# Side-chain replacements in a minibinder against a phosphopantetheine attachment site

The target was a phosphopantetheine attachment site from Noviherbaspirillum humi. All structures and binding effects described here are model predictions, and experiments might show otherwise.

Target sequence: MTTTADLDPGLLAQVGTLLVHVLGLQKDECALRAETPLLHHLPQLDSMGVMQLLTALEEQFGIAVDDSDISSATFETLGSLTAYVAAARQA

Starting design: RRRRRRRRRRIEFKVDLLVRIFELFFSGHKDKEGKEKMVDNIEDDMEEFKEFIKEILEEDDDDDDDDITDEEIEEMMEELYEVLKKLLR

The two are predicted to dock like this:
């Protein structure tokens, strides 16, 4: 049960960099901060974009994403996604 | 504990994930025009997803189990398409 307040800033940067890379974002299109909104705020983050991002997260961080983890809360902000990655690595 | 479940069910998990992701996006589009655009895009998304699955299978070269054929992938895609059509009802 990891909260955004406990996030490793290095992990946040890694997840954000992966997001930018996967979605092909320009550096000024998405601030890499915990409060940066994702779902419904990035037009590049469509259904296949989410699938590609999750697969890249699995490969980079060695985690297994389960379908029960997919919710609007998980993808609300960069911080919530990073907290999910942090929790999944510890599981 | 080993991640045997992950390896054995890697492709099944990807289909389940995609269904869940579409549900997430469909719940955000309640008007008729938004749903029609999603239906028009489903075939392109399915083709992208099929290529994505093929890439996953190529990356898993050290697995000697030949569990998934092209015909099985096509069957999974057809089942996924039918599930997605039901979500648009």
């Amino acid at each position: 049960m990891t909260t955004t307040a406990d996030l490793d800033p290095g992990l946040l940067a890694q997840v954000g960099t992966l997001l930018v890379h996967v979605l092909g974002l320009q550096k000024d299109e998405c601030a890499l901060r915990a409060e940066t909104p994702l779902l419904h705020h990035l037009p590049q983050l469509d259904s296949m974009g989410v699938m590609q991002l999750l697969t890249a997260l699995e490969e980079q961080f060695g985690i297994a994403v389960d379908d029960s983890d997919i919710s609007s809360a998980t993808f609300e902000t960069l911080g919530s996604l990073t907290a999910y990655v942090a929790a999944a690595r510890q599981a | 504990r080993r991640r045997r479940r992950r390896r054995r069910r890697r492709i099944e998990f990807k289909v389940d994930l995609l269904v869940r992701i579409f549900e997430l996006f469909f719940s955000g589009h309640k008007d008729k025009e938004g749903k029609e655009k999603m239906v028009d895009n489903i075939e392109d998304d399915m083709e992208e997803f099929k290529e994505f699955i093929k890439e996953i299978l190529e990356e898993d070269d050290d697995d000697d189990d030949d569990d998934i054929t092209d015909e099985e992938i096509e069957e999974m895609m057809e089942e996924l398409y039918e599930v997605l059509k039901k979500l648009l009802r």

The 89-residue binder met the target with two helices. Helix 1 lay across the target's helical residues Ser47, Val50 and Met51, reaching loop residues Val65, Asp67 and Ile70 on one side and Leu39, Leu45 and Asp46 on another. Helix 2 rested against target Met48, Met51 and Thr55. Each step altered the binder, starting from the best design so far.

## The surface around target Glu58 and Thr55

The first step was Lys14Glu. The helix 1 lysine had packed on target Met51, hydrogen-bonded to Thr55 and formed a salt bridge with Glu58. Relative to the starting design, the predicted interaction was far weaker, and the replacement was dropped. No reliable bound arrangement emerged, probably because an attraction to Glu58 had become a repulsion.

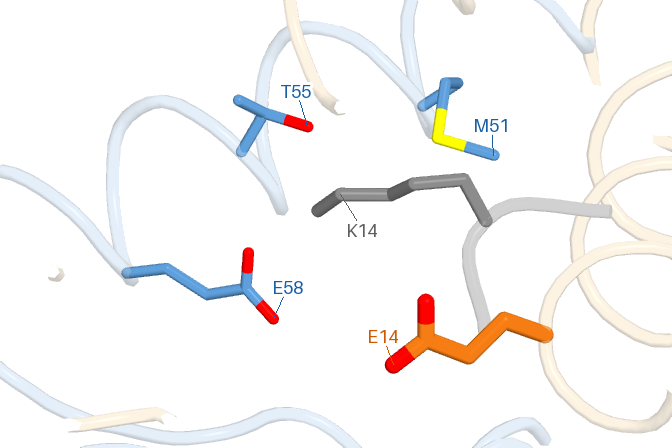
Lys14Glu, laid onto the earlier design's pose, beside target Met51, Thr55 and Glu58, with the old side chain gray, the new one orange and target residues blue. Here and below, any dashes link polar atoms that lie close in one sampled model; the text follows the consensus of the predictions, so the two can differ.

Phe13Arg altered the neighboring residue, which had made no consistent contact with the target. It was a gain for predicted binding and was carried forward. The arginine formed a salt bridge with target Glu58 and a hydrogen bond to the Val65 backbone, suggesting that a long, positive side chain suited this acidic edge.

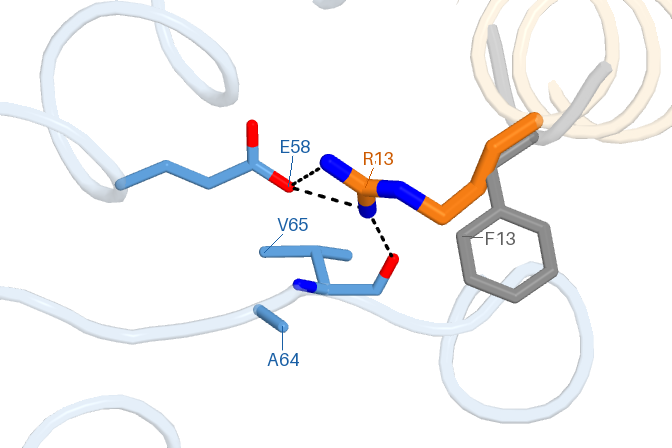
Phe13Arg beside target Glu58, Ala64 and Val65.

Phe52Leu changed a helix 2 residue that by then lay against target Met48, Met51, Gln52 and Thr55. The variant was computed to bind better and became the best design so far. The leucine touched only Met51 and Thr55, while binder Leu17 gained target Leu54 and binder Asp45 regained Met48. The smaller side chain may have let both helices settle more comfortably, although binder Lys14 lost its hydrogen bond to Thr55.

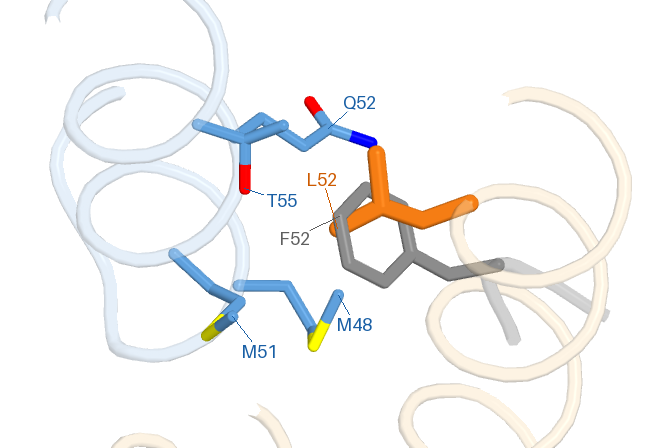
Phe52Leu beside target Met48, Met51, Gln52 and Thr55.

Lys14Leu was combined with Asp45Asn. The lysine had contacted target Met51 and Glu58, and the helix 2 aspartate had rested on Met48. The modelled interaction suffered greatly, and neither replacement was kept. Leu14 retained Met51 but could not form the salt bridge, while Asn45 left Met48 and only grazed Ser47. Either loss could have been responsible.

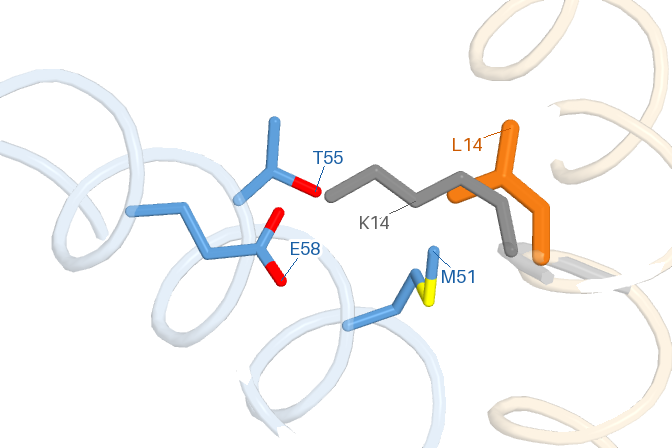
Lys14Leu beside target Met51, Thr55 and Glu58.

## The hydrophobic center and its borders

Leu17Val was paired with Glu59Arg. The helix 1 leucine had touched target Met51, Leu54, Val65, Asp67 and Ile70, and the helix 2 glutamate had sat near the target's own Glu59. Together they made the predicted interaction stronger, and both were retained. Val17 gave up Leu54 and added Asp66, while Arg59 turned a like-charge encounter into a salt bridge. That reversal was a plausible cause, but its share could not be separated from the valine's.

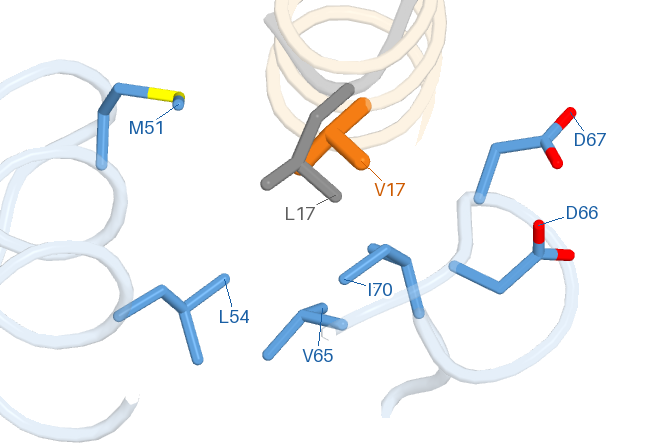
Leu17Val beside target Met51, Leu54, Val65, Asp66, Asp67 and Ile70.

Val17Phe then enlarged the residue lying between target Met51 and the Val65 to Ile70 loop. It was a large loss for predicted binding, so valine stayed. The ring kept the same partners except Asp66, but helix 2 lost contacts with target Met48, Gln52 and Thr55. Its bulk may have shifted the binder as a whole.

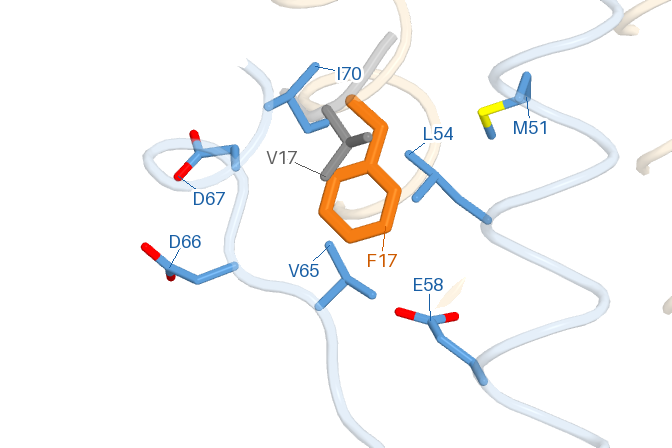
Val17Phe among target Met51, Leu54, Val65, Asp67 and Ile70.

Ile21Val shortened a helix 1 side chain that rested on target Ser47, Val50 and Met51. The variant was expected to bind about as well as before and was not adopted. Valine preserved those contacts and added Ile70, so either branched hydrophobic residue appeared to fit.

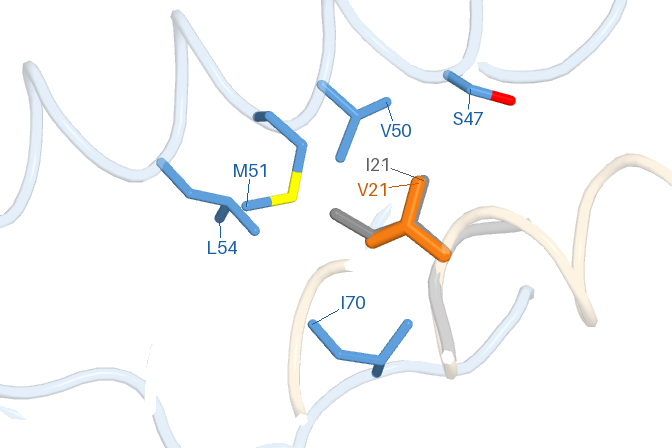
Ile21Val among target Ser47, Val50, Met51 and Ile70.

Phe25Leu and Leu52Asp were made together. The helix 1 phenylalanine had covered target Leu39, Leu45, Asp46, Ser47 and Val50, and the leucine had touched Thr55. The modelled interaction was essentially unaffected, and the pair was set aside. Leu25 no longer reached Leu45 or Val50, while Asp52 exchanged Thr55 for a hydrogen bond to Gln52. Both may have been tolerated, or their effects may have cancelled.

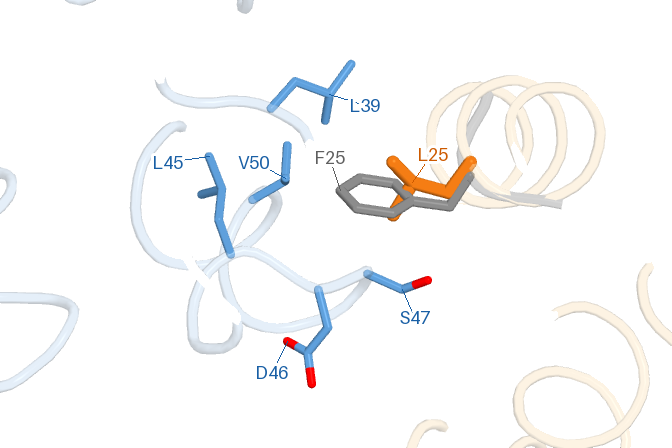
Phe25Leu beside target Leu39, Leu45, Asp46, Ser47 and Val50.

Arg13Glu accompanied Leu24Tyr, both on helix 1. The arginine by then only brushed target Val65, and the leucine lay on Ser71 and Ser72. Relative to the best design so far, the predicted interaction was much weaker, and both were discarded. Glu13 found no stable partner, Tyr24 touched target Leu39 and Ser72, and binder Phe25 lost Leu45. Negative charge near an acidic surface or crowding by the tyrosine could each have contributed.

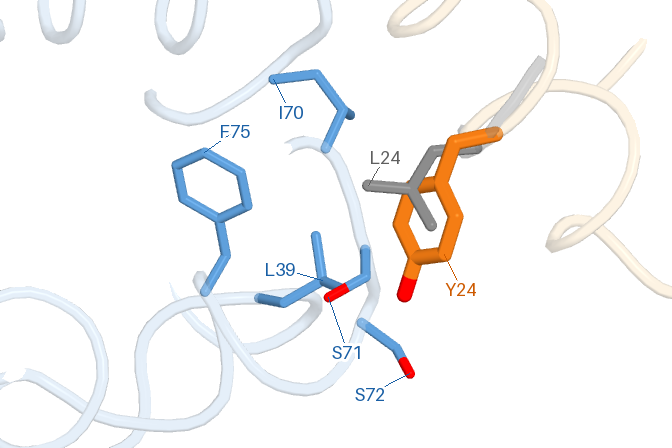
Leu24Tyr beside target Leu39, Ser71 and Ser72.

## The helical face from target Ser47 to Thr55

Phe22Asn changed a helix 1 residue whose only target partner was Ser47. It was a large setback for predicted binding and was not kept. The asparagine scarcely reached Ser47, and binder Glu48 lost its hydrogen bond to target Gln52, although binder Arg13 gained a salt bridge with Asp66. The ring may have supported the binder's own helix packing as well as covering the serine.

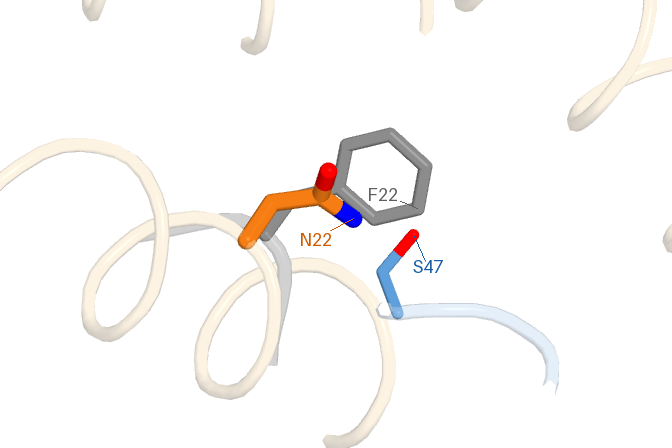
Phe22Asn beside target Ser47.

Glu48Tyr and Phe49Tyr altered adjacent helix 2 residues. Both had touched target Met48, with the glutamate also hydrogen-bonding to Gln52 and the phenylalanine contacting Met51. The variant was computed to bind far worse, and the pair was dropped. Both tyrosines lay on Met48 and Tyr49 hydrogen-bonded to Ser47, but the Gln52 bond vanished, and binder residues 14, 17 and 49 all lost Met51. Poorer coverage of that methionine was a possible cause, though neither tyrosine was tested alone.

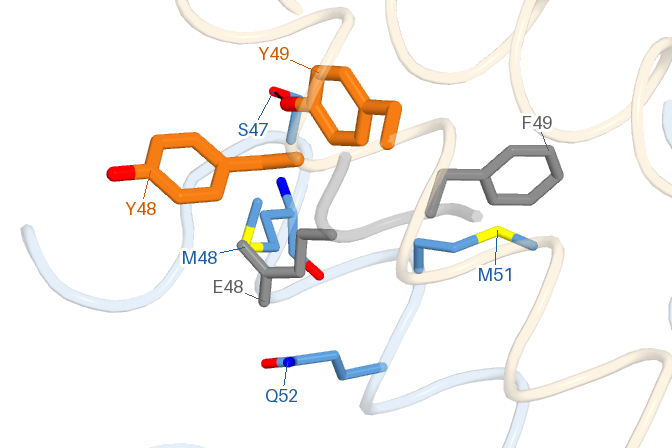
Glu48Tyr and Phe49Tyr beside target Ser47, Met48, Met51 and Gln52.

Leu52Phe restored the original residue where leucine had been touching target Thr55. The modelled interaction suffered, so leucine remained. The ring contacted Gln52 and Thr55, and binder Lys14 recovered its Thr55 hydrogen bond. These additions did not explain the decline, but the result agreed with the earlier preference for leucine over the bulkier ring.

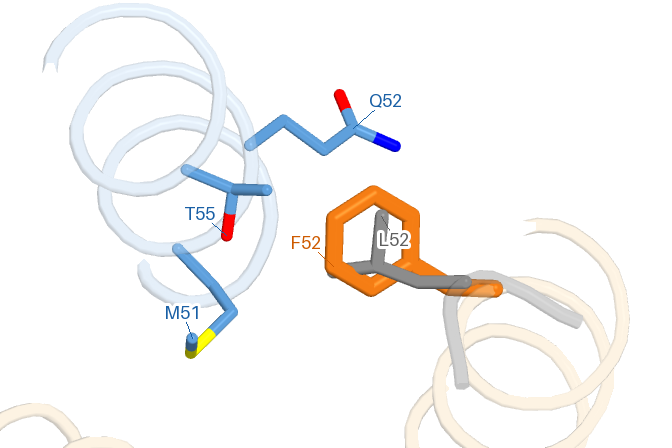
Leu52Phe beside target Met51, Gln52 and Thr55.

Arg20His was combined with Leu52Glu. The helix 1 arginine had lain against target Asp67 and Ile70, and the leucine against Thr55. The predicted interaction became weaker, and neither was retained. His20 kept the same partners, Glu52 touched and hydrogen-bonded to Thr55, and binder Phe49 lost target Met48. Removing positive charge beside Asp67 may have mattered, but the replacements were not separated.

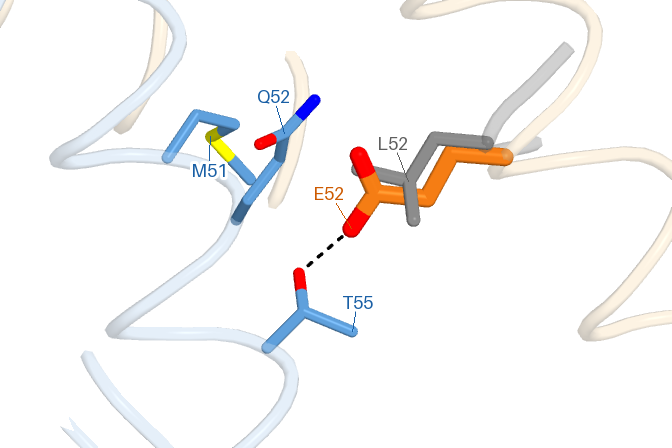
Leu52Glu beside target Met51, Gln52 and Thr55.

Ile21Phe and Leu52Asn changed the residues resting on target Ser47, Val50 and Met51, and on Thr55, respectively. The pair was a severe loss for predicted binding and was abandoned. The variant could not be placed on the target with confidence. Crowding at central position 21, where isoleucine and valine had both fitted, seemed plausible, although the asparagine could not be excluded.

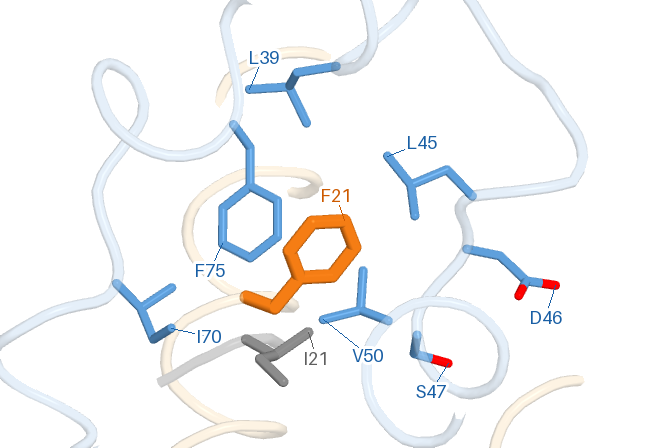
Ile21Phe near target Leu39, Ser47, Val50 and Ile70.

Glu48Gln removed the charge from a residue that touched target Met48 and hydrogen-bonded to Gln52. The variant was expected to bind much as before, and glutamate was kept. Glutamine held Met48 without the hydrogen bond, suggesting that neither the bond nor the charge was essential.

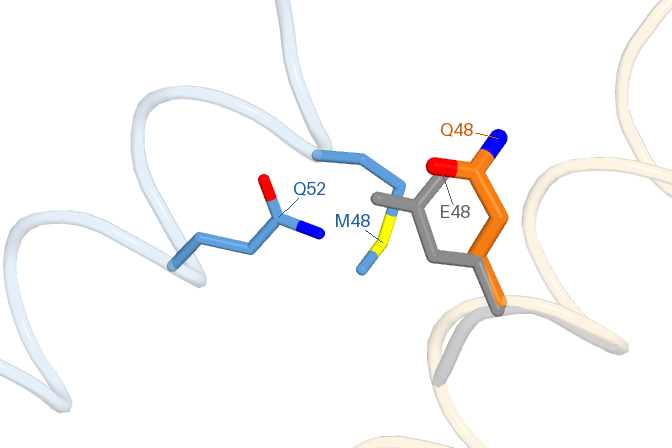
Glu48Gln beside target Met48 and Gln52.

## The rim at target His40, Asp67 and Met48

Gly28Ser added a small side chain where helix 1 made only glancing contact with target His40. The modelled interaction was largely unchanged, and glycine stayed. Serine hydrogen-bonded to His40, but such a bond at the rim may have done little more than replace one to water.

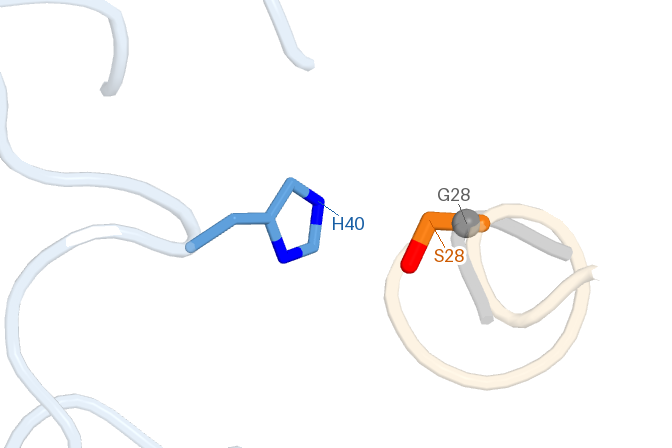
Gly28Ser beside target His40.

Asp16Arg was paired with Gly28His. The helix 1 aspartate had pressed against the like-charged target Asp67, and the glycine had skimmed His40. Relative to the best design so far, the predicted interaction was stronger, and both were carried forward. Arg16 formed a salt bridge with Asp67, His28 both packed on and hydrogen-bonded to His40, and binder Lys14 regained its bond to Thr55. Relieved repulsion and added contact were both credible causes.

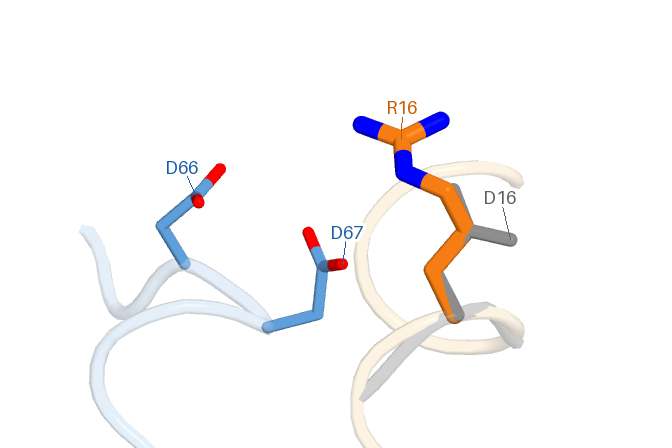
Asp16Arg beside target Asp66 and Asp67.

Asp45Asn was then tested alone, at the residue resting on target Met48. It was a large loss for predicted binding, so aspartate remained. The asparagine made no lasting target contact, binder Lys14 and Val17 lost Met51, and the Lys14 bond to Thr55 disappeared. The contacts did not explain why so similar a side chain mattered so much. This replacement might also have accounted for much of the earlier decline alongside Lys14Leu.

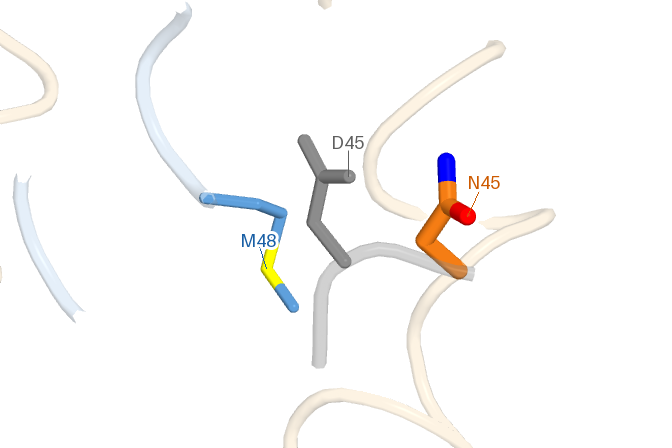
Asp45Asn beside target Met48.

## The complex as a whole

The best design overall carried Phe13Arg, Asp16Arg, Leu17Val, Gly28His, Phe52Leu and Glu59Arg. It was predicted to bind far better than the starting design, with a confidently modelled interface.

Final design: RRRRRRRRRRIERKVRVLVRIFELFFSHHKDKEGKEKMVDNIEDDMEEFKELIKEILERDDDDDDDDITDEEIEEMMEELYEVLKKLLR

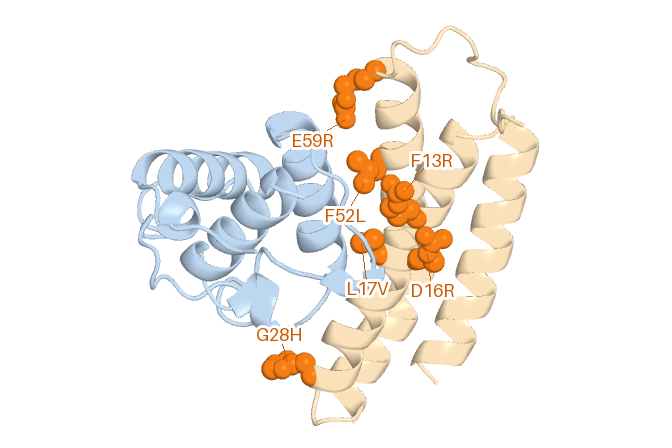
The whole final complex, with the target pale blue, the binder pale orange and side chains that differ from the start as orange spheres.

The predictions favored a hydrophobic center around target Met51, covered by binder Val17, Leu18, Ile21 and Phe49. Compact aliphatic residues suited binder positions 17 and 21, and leucine outperformed phenylalanine at 52. Binder Phe22 over target Ser47 and Asp45 against Met48 were worth preserving, whereas position 48 accepted glutamine and position 25 accepted leucine in a paired change.

Around that center, the predictions favored positive side chains facing the target's acidic residues: Lys14 at Glu58, Arg16 and Arg20 at Asp67, and Arg59 at Glu59. Binder Arg13 also helped, although its contacts did not persist. Support for the arginines at 16, 20 and 59, and for His28 against target His40, came only from paired replacements.

The predictions argued against glutamate at binder position 14, phenylalanine at 17 and asparagine at 22 or 45. Less directly, they discouraged glutamate at 13 and new aromatic bulk at 21, 24 or the 48 and 49 pair. An added hydrogen bond at the rim was not in itself enough to improve predicted binding.